# Reading the interface of a minibinder, one design at a time

Our target was a Chlorobiaceae protein containing a calcium/calmodulin-dependent protein kinase II association domain; the sequence here may be just one domain of it.

Target sequence: MITSTPPAMRYQNAEEVLSEWITGICTGKIEKVEQLYHEQAVLIPTFSPHTVSTTEGIRHYFEQLATRDNLQVRLYEKSLKKQFLGGSAWILSGTYAFEFEVDQLLLTFPSRFTFAVNLEYERPIIHHHSSQLPRNLS

The site combined strands rich in hydrophobic side chains, a helix, and loops carrying several charges. Facing it was a minibinder of 71 residues.

Starting sequence: MSISERALRILREALARAGDDPDVILEAIREAARETGFPGVSAEAFRRNIFSVQAIVNVAIEVFEKLEERQ

Structure prediction before any mutation:
């Protein structure tokens, strides 16, 4: 008789994936952040006009992001919404803020995000869209 | 008039004349920084965010609000 153990899921819920992403950004562990993204993931990033759809491109983006001084991401917890898509697939939506220092000014960029994740994957993020909240001059 | 109000007036006037020419907008931001007594504001914050008119507006407002908070 042949028996197999199902592969252990790396992440037990979508919130864990978001928490690992935030922690990776805040601690500068960019390789760990990149490893959250599926090989076929699409990233529409906060600080670039380019849609990014390769592992190399995603790694490069987060390497550039990490050059910012004292980079932090702060989740607005009350904004978080979670949707079940069936199977192991989930959508997380909400607002977080990127914070970093330039010339000793602490700059804050609130941004709306959507993560689509599938928890069956070792690299569970399959789509990530993040856009700054628009400011206006009037 | 507050520092941020003066700086944002200069930026609005530049946008009305130049539309989305980033060189005109960056020059207006430097002028606003000089007039508000913060000539040390560098292009670094804007360079990291200068990829659309909306991104420039976002960073300009944030920078000048933070400069005003230091007053």
């Amino acid at each position: 008789m042949i028996t197999s153990t199902p592969p252990a899921m790396r992440y037990q819920n979508a919130e864990e994936v978001l928490s690992e992403w935030i922690t990776g950004i805040c601690t500068g562990k960019i390789e760990k952040v990149e490893q959250l993204y599926h090989e076929q993931a699409v990233l529409i990033p906060t600080f670039s006009p380019h849609t990014v759809s390769t592992t190399e491109g995603i790694r490069h983006y987060f390497e550039q992001l990490a050059t910012r001084d004292n980079l932090q991401v702060r989740l607005y917890e009350k904004s978080l919404k979670k949707q079940f898509l069936g199977g192991s697939a989930w959508i997380l939506s909400g607002t977080y803020a990127f914070e970093f220092e330039v010339d000793q000014l602490l700059l804050t960029f609130p941004s709306r995000f959507t993560f689509a994740v599938n928890l069956e994957y070792e690299r569970p993020i399959i789509h990530h869209h993040s856009s700054q909240l628009p400011r206006n001059l009037s | 008039m507050s520092i941020s109000e003066r700086a944002l007036r200069i930026l609005r006037e530049a946008l009305a004349r130049a539309g989305d020419d980033p060189d005109v907008i960056l020059e207006a931001i430097r002028e606003a920084a000089r007039e508000t007594g913060f000539p040390g504001v560098s292009a670094e914050a804007f360079r990291r965010n200068i990829f659309s008119v909306q991104a420039i507006v976002n960073v300009a407002i944030e920078v000048f609000e933070k400069l005003e908070e230091r007053q």

The binder's third helix lay against the target's Leu105, Leu107 and Phe109. The preceding loop reached the target's Phe47, Arg68 and Asp103, and the first helix touched the target's Leu137.

Every structure and binding outcome here was computed, and none was measured. We compared each design with the baseline, meaning the best design up to that point.

## The loop and the first helix

We began with two loop substitutions together, asparagine 49 to proline and serine 52 to glycine. The design was predicted to bind more strongly than the start and became the baseline. Neither old residue had held a steady contact. Now Pro49 rested against the target's Gln64, and Gly52 made a backbone-to-backbone hydrogen bond with the target's Phe47.

Nearby, the backbones of the binder's Ala45 and Phe46 bonded to the target's Arg68, and Ile50 met the target's Tyr61. Proline restricts a backbone while glycine permits unusual turns, so the pair may have shaped the loop to fit, though we could credit neither alone.

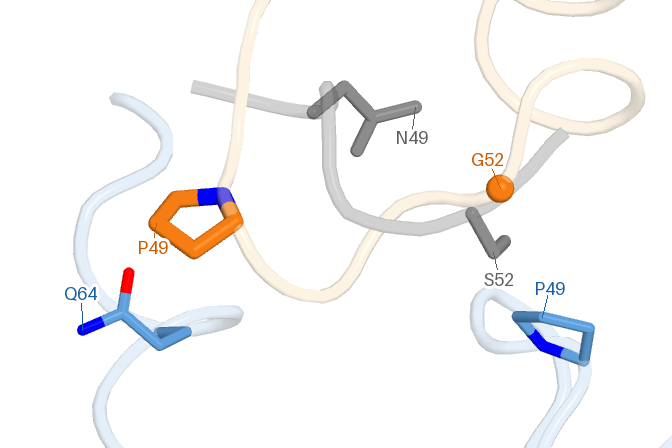
Asparagine 49 to proline and serine 52 to glycine, with the old binder laid onto the new pose: old side chains gray, new ones orange, and the target's Pro49 and Gln64 blue. Throughout, dashed lines are the polar contacts of just the one model drawn; some don't hold up in repeat predictions, and the text doesn't count them.

From that baseline came arginine 12 to methionine, in the first helix. It was modelled as neither stronger nor weaker, so arginine stayed. Arginine had only grazed the target's Leu137, and methionine found no lasting contact, so there was apparently little to lose.

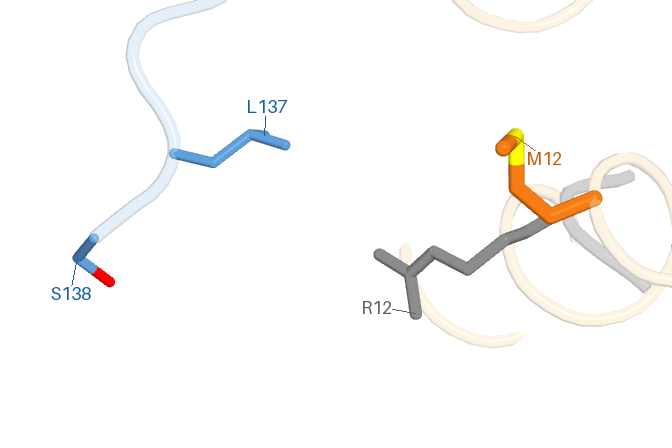
Arginine 12 to methionine, with the target's Leu137 and Ser138.

Valine 41 to leucine, in the loop: no predicted gain, no loss, and no change of baseline. The longer side chain turned a glancing touch on the target's Asp103 into packing, but the backbone of the binder's Ser42 lost its hydrogen bond to that residue. The effects may have cancelled.

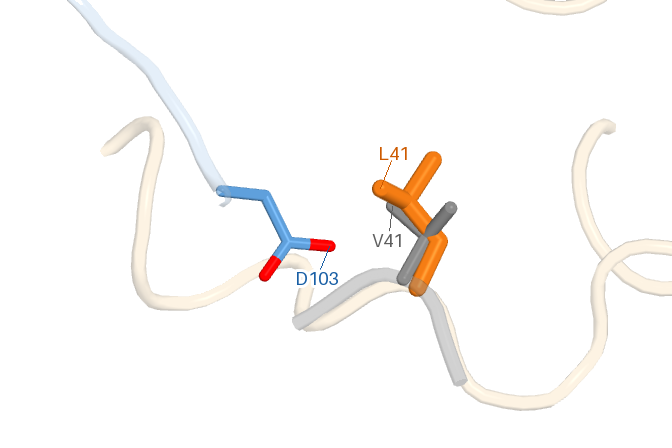
Valine 41 to leucine, with the target's Asp103.

For arginine 12 to tyrosine, the prediction was unchanged affinity, and again arginine stayed. The design merely traded a faint contact with the target's Leu137 for a faint one with its Arg135.

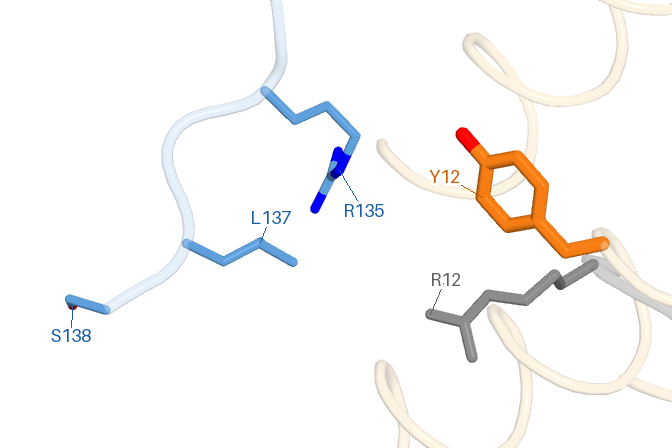
Arginine 12 to tyrosine, with the target's Arg135, Leu137 and Ser138.

Back in the loop, the computed effect of phenylalanine 51 to leucine was reduced binding, so we kept phenylalanine. Its ring had touched the target's Phe47, Leu65, Arg68 and Phe100, whereas leucine reached only Phe47. The backbone hydrogen bonds from the binder's Phe46 and Gly52 also disappeared, suggesting that a shorter, branched side chain supported the loop less well.

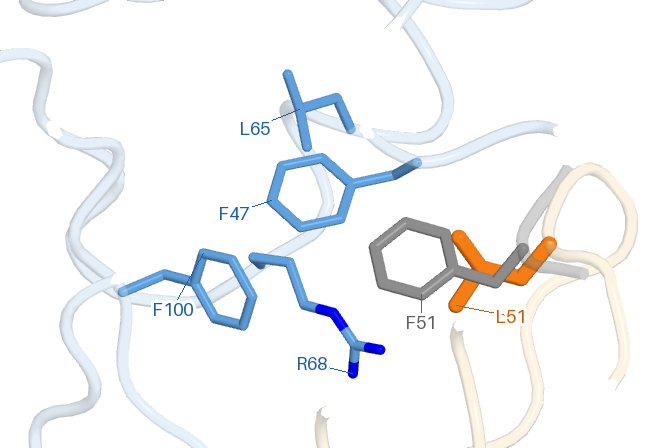
Phenylalanine 51 to leucine, with the target's Phe47, Leu65, Arg68 and Phe100.

With glycine 52 to isoleucine, predicted binding fell far below the baseline. Glycine had bonded to the backbone of the target's Phe47, but this design could not be placed reliably, leaving no new contacts to read. Perhaps the turn could not accommodate a bulky, branched residue.

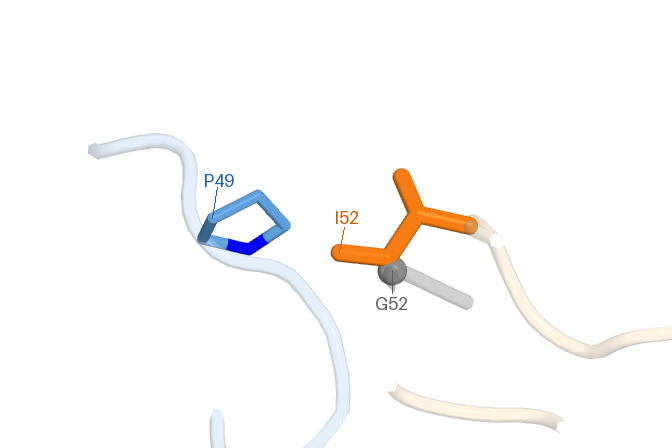
Glycine 52 to isoleucine, with the target's Pro49.

Next we assessed proline 49 to leucine, and the design was expected to bind far less strongly. Proline had leaned on the target's Gln64; with leucine, no trustworthy arrangement of the complex emerged. Lost loop rigidity was one plausible reason. Both Pro49 and Gly52 stayed in the binder.

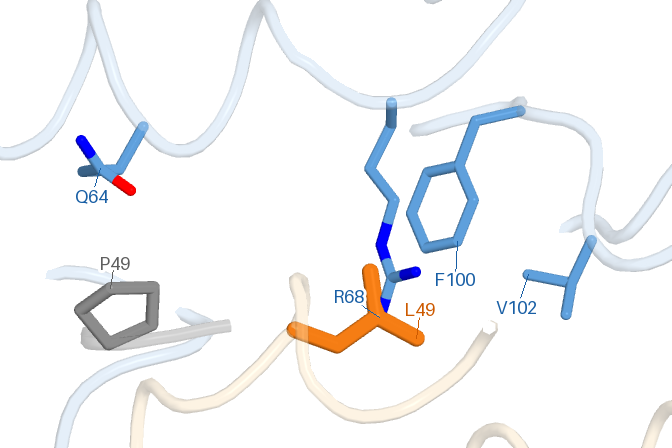
Proline 49 to leucine, laid onto the earlier design's pose, with the target's Gln64, Arg68, Phe100 and Val102.

## The third helix and the loop leading into it

Glutamine 54 to glutamate and alanine 55 to aspartate were built together into the third helix. This was the weaker predicted binder, and we set it aside. Glu54 brushed the target's Leu137, where glutamine had made no steady contact. Asp55 kept alanine's packing against the target's Phe47 and added a hydrogen bond to the backbone of the target's Ser48.

However, the binder's Phe46 and Gly52 lost their backbone bonds, and Phe51 left the target's Phe100. Burying a charge beside an aromatic ring may have been costly, but the two substitutions were never separated.

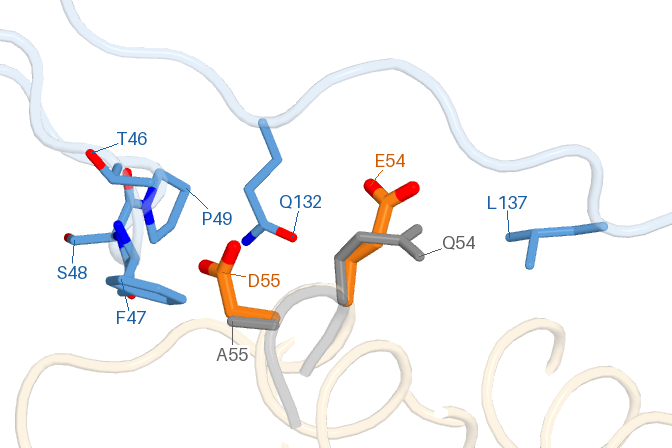
Glutamine 54 to glutamate and alanine 55 to aspartate, with the target's Phe47, Ser48, Gln132 and Leu137 among the residues drawn.

Valine 41 to asparagine: one to drop, with worse modelled binding. Valine's light touch on the target's Asp103 vanished, and the binder's Ser42 bonded to Asp103 through its side chain instead of its backbone. Phe51 again lost the target's Phe100. Since leucine had been tolerated, a nonpolar residue here may have helped to seat the loop.

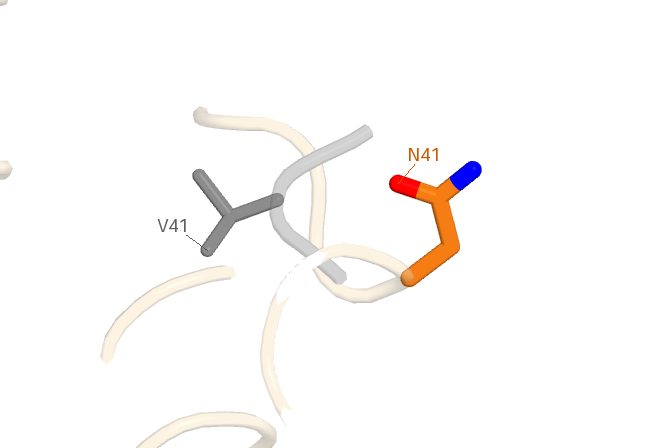
Valine 41 to asparagine, with the old binder laid onto the new pose and no target residue near enough to draw.

For valine 63 to phenylalanine, in the third helix, the prediction was a large gain of affinity, making this the new baseline. Valine had contacted the target's Val102, Leu105 and Leu107; the ring kept these and reached Asp103 too. The binder's Glu62 gained a hydrogen bond to the backbone of the target's Thr108, and Lys66 settled against the target's Leu107.

Fuller coverage of this hydrophobic patch probably explained the gain. The binder's Gly52 lost its backbone bond, so that bond appeared dispensable.

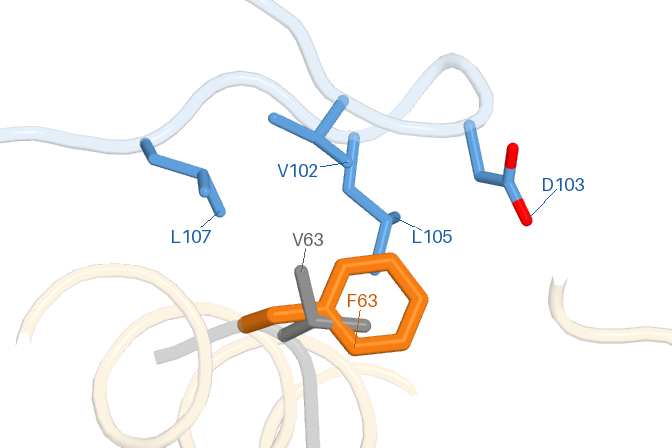
Valine 63 to phenylalanine, with the target's Val102, Asp103, Leu105 and Leu107.

Judged against this baseline, the computed effect of serine 42 to asparagine was neutral, and serine remained. Both loop residues bonded to the target's Asp103 through the backbone, which may be why the side chain mattered little. The binder's Asn58 stopped packing against the target's Gln132, at no evident cost.

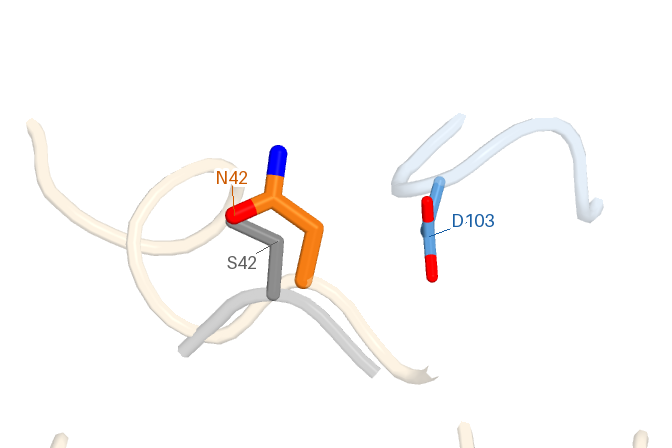
Serine 42 to asparagine, with the target's Asp103.

With arginine 48 to leucine, also in the loop, the design ranked above the baseline in predicted binding and replaced it. Arginine had hydrogen-bonded to the target's Thr67, but had also pressed its positive charge close to the target's Arg68. Leucine still lay against Arg68, and relief from repulsion likely outweighed the missing bond.

Elsewhere, the binder's Arg12 gained bonds to the backbone of the target's Leu137 and Ser138, while Phe46 lost its bond to the target's Arg68 and Phe51 parted from the target's Leu65.

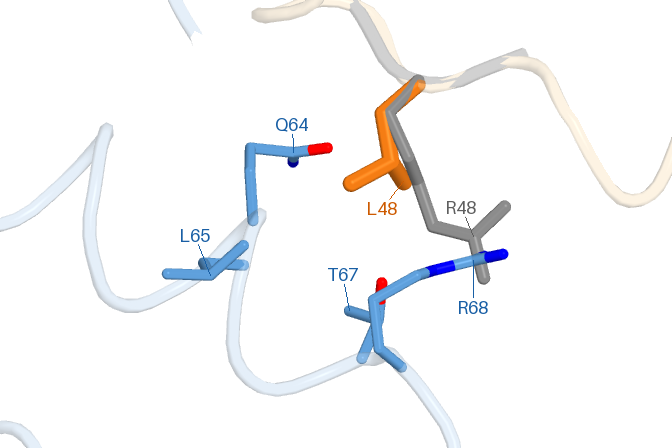
Arginine 48 to leucine, with the target's Gln64, Leu65, Thr67 and Arg68.

## Around the target's Arg135, Phe47 and Arg68

We then assessed glutamate 62 to alanine, in the third helix. It was predicted to bind about as strongly as the baseline, which stood. Alanine still touched the target's Phe109, but gave up packing with Leu107, the bond to Thr108 and a salt bridge with Arg135. Other contacts shifted both ways, without clearly explaining the tie. Exposed salt bridges often contribute little, because water competes for both partners.

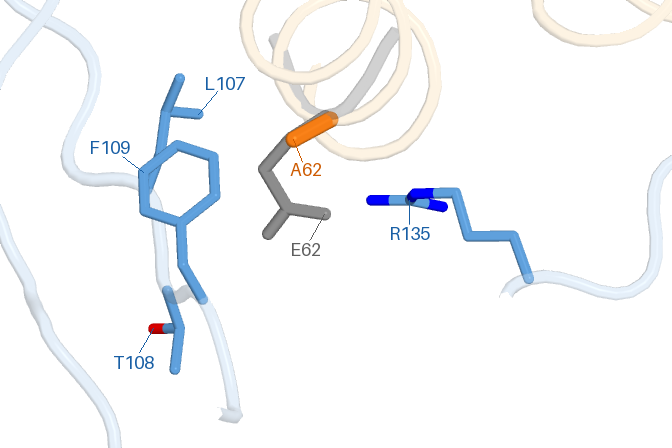
Glutamate 62 to alanine, with the target's Leu107, Thr108, Phe109 and Arg135.

Alanine 55 to tyrosine was built from the same baseline. It was modelled as a far weaker binder and was dropped. Alanine had touched only the target's Phe47, and tyrosine added the target's Ser48 and Pro49. Yet the binder's Arg12 lost its hydrogen bonds, and Asn58 lost its packing against the target's Gln132. The large ring may have wedged the partners apart.

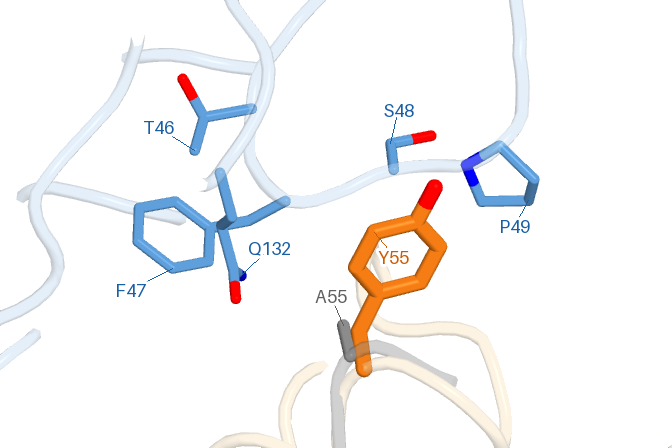
Alanine 55 to tyrosine, with the target's Thr46, Phe47, Ser48, Pro49 and Gln132.

Arginine 47 to glutamine, in the loop: nothing gained or lost in predicted binding, so arginine stayed. Either residue only skimmed the target's Arg68. Unlike the charge at binder position 48, this one was presumably too peripheral for its removal to help.

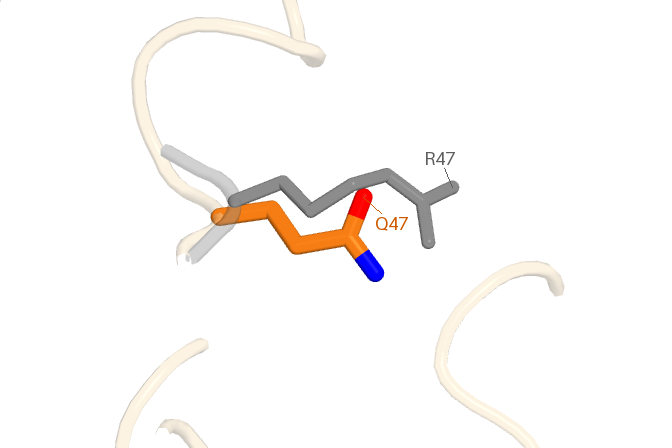
Arginine 47 to glutamine, with no target residue near enough to draw.

For phenylalanine 51 to methionine, the prediction was essentially unchanged affinity, and phenylalanine was retained. Both lay against the target's Phe47. The binder's Phe46 regained its bond to the target's Arg68, while Asn58 lost packing with the target's Gln132. Flexible methionine may have imitated the ring better than leucine had, although the baselines differed and the ring now had fewer partners.

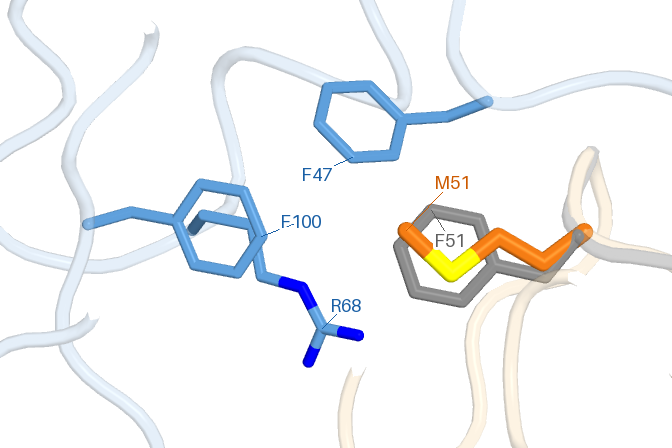
Phenylalanine 51 to methionine, with the target's Phe47, Arg68 and Phe100.

## The whole interface

The best design carried asparagine 49 to proline, serine 52 to glycine, valine 63 to phenylalanine and arginine 48 to leucine. It was predicted to bind far better than the start, with a confidently modelled interface.

Final sequence: MSISERALRILREALARAGDDPDVILEAIREAARETGFPGVSAEAFRLPIFGVQAIVNVAIEFFEKLEERQ

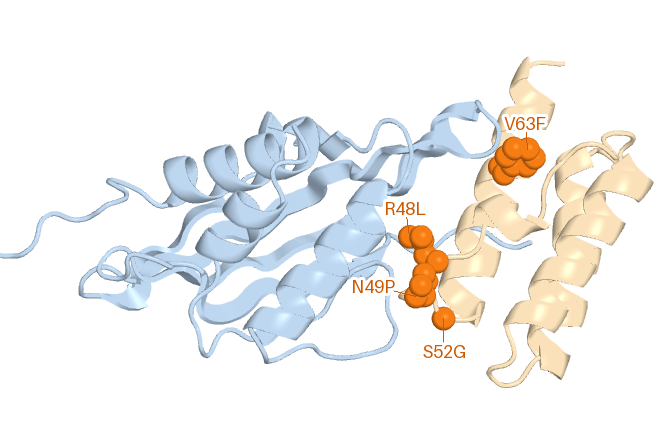
The final complex, with the target pale blue, the binder pale orange and side chains that differ from the start as orange spheres.

So what did this target want? On the binder's third helix, the predictions favored a large aromatic residue at 63, over the target's hydrophobic strands, and a small alanine at 55, beside the target's Phe47. In the binder's loop, they favored a nonpolar residue at 41, uncharged leucine at 48, proline at 49, phenylalanine or methionine at 51, and glycine at 52. Binder positions 12, 42, 47 and 62 tolerated the substitutions tried.

The predictions argued against a positive charge at binder position 48, bulk at 52 or 55, leucine at 49 or 51, asparagine at 41, and paired acidic residues at 54 and 55.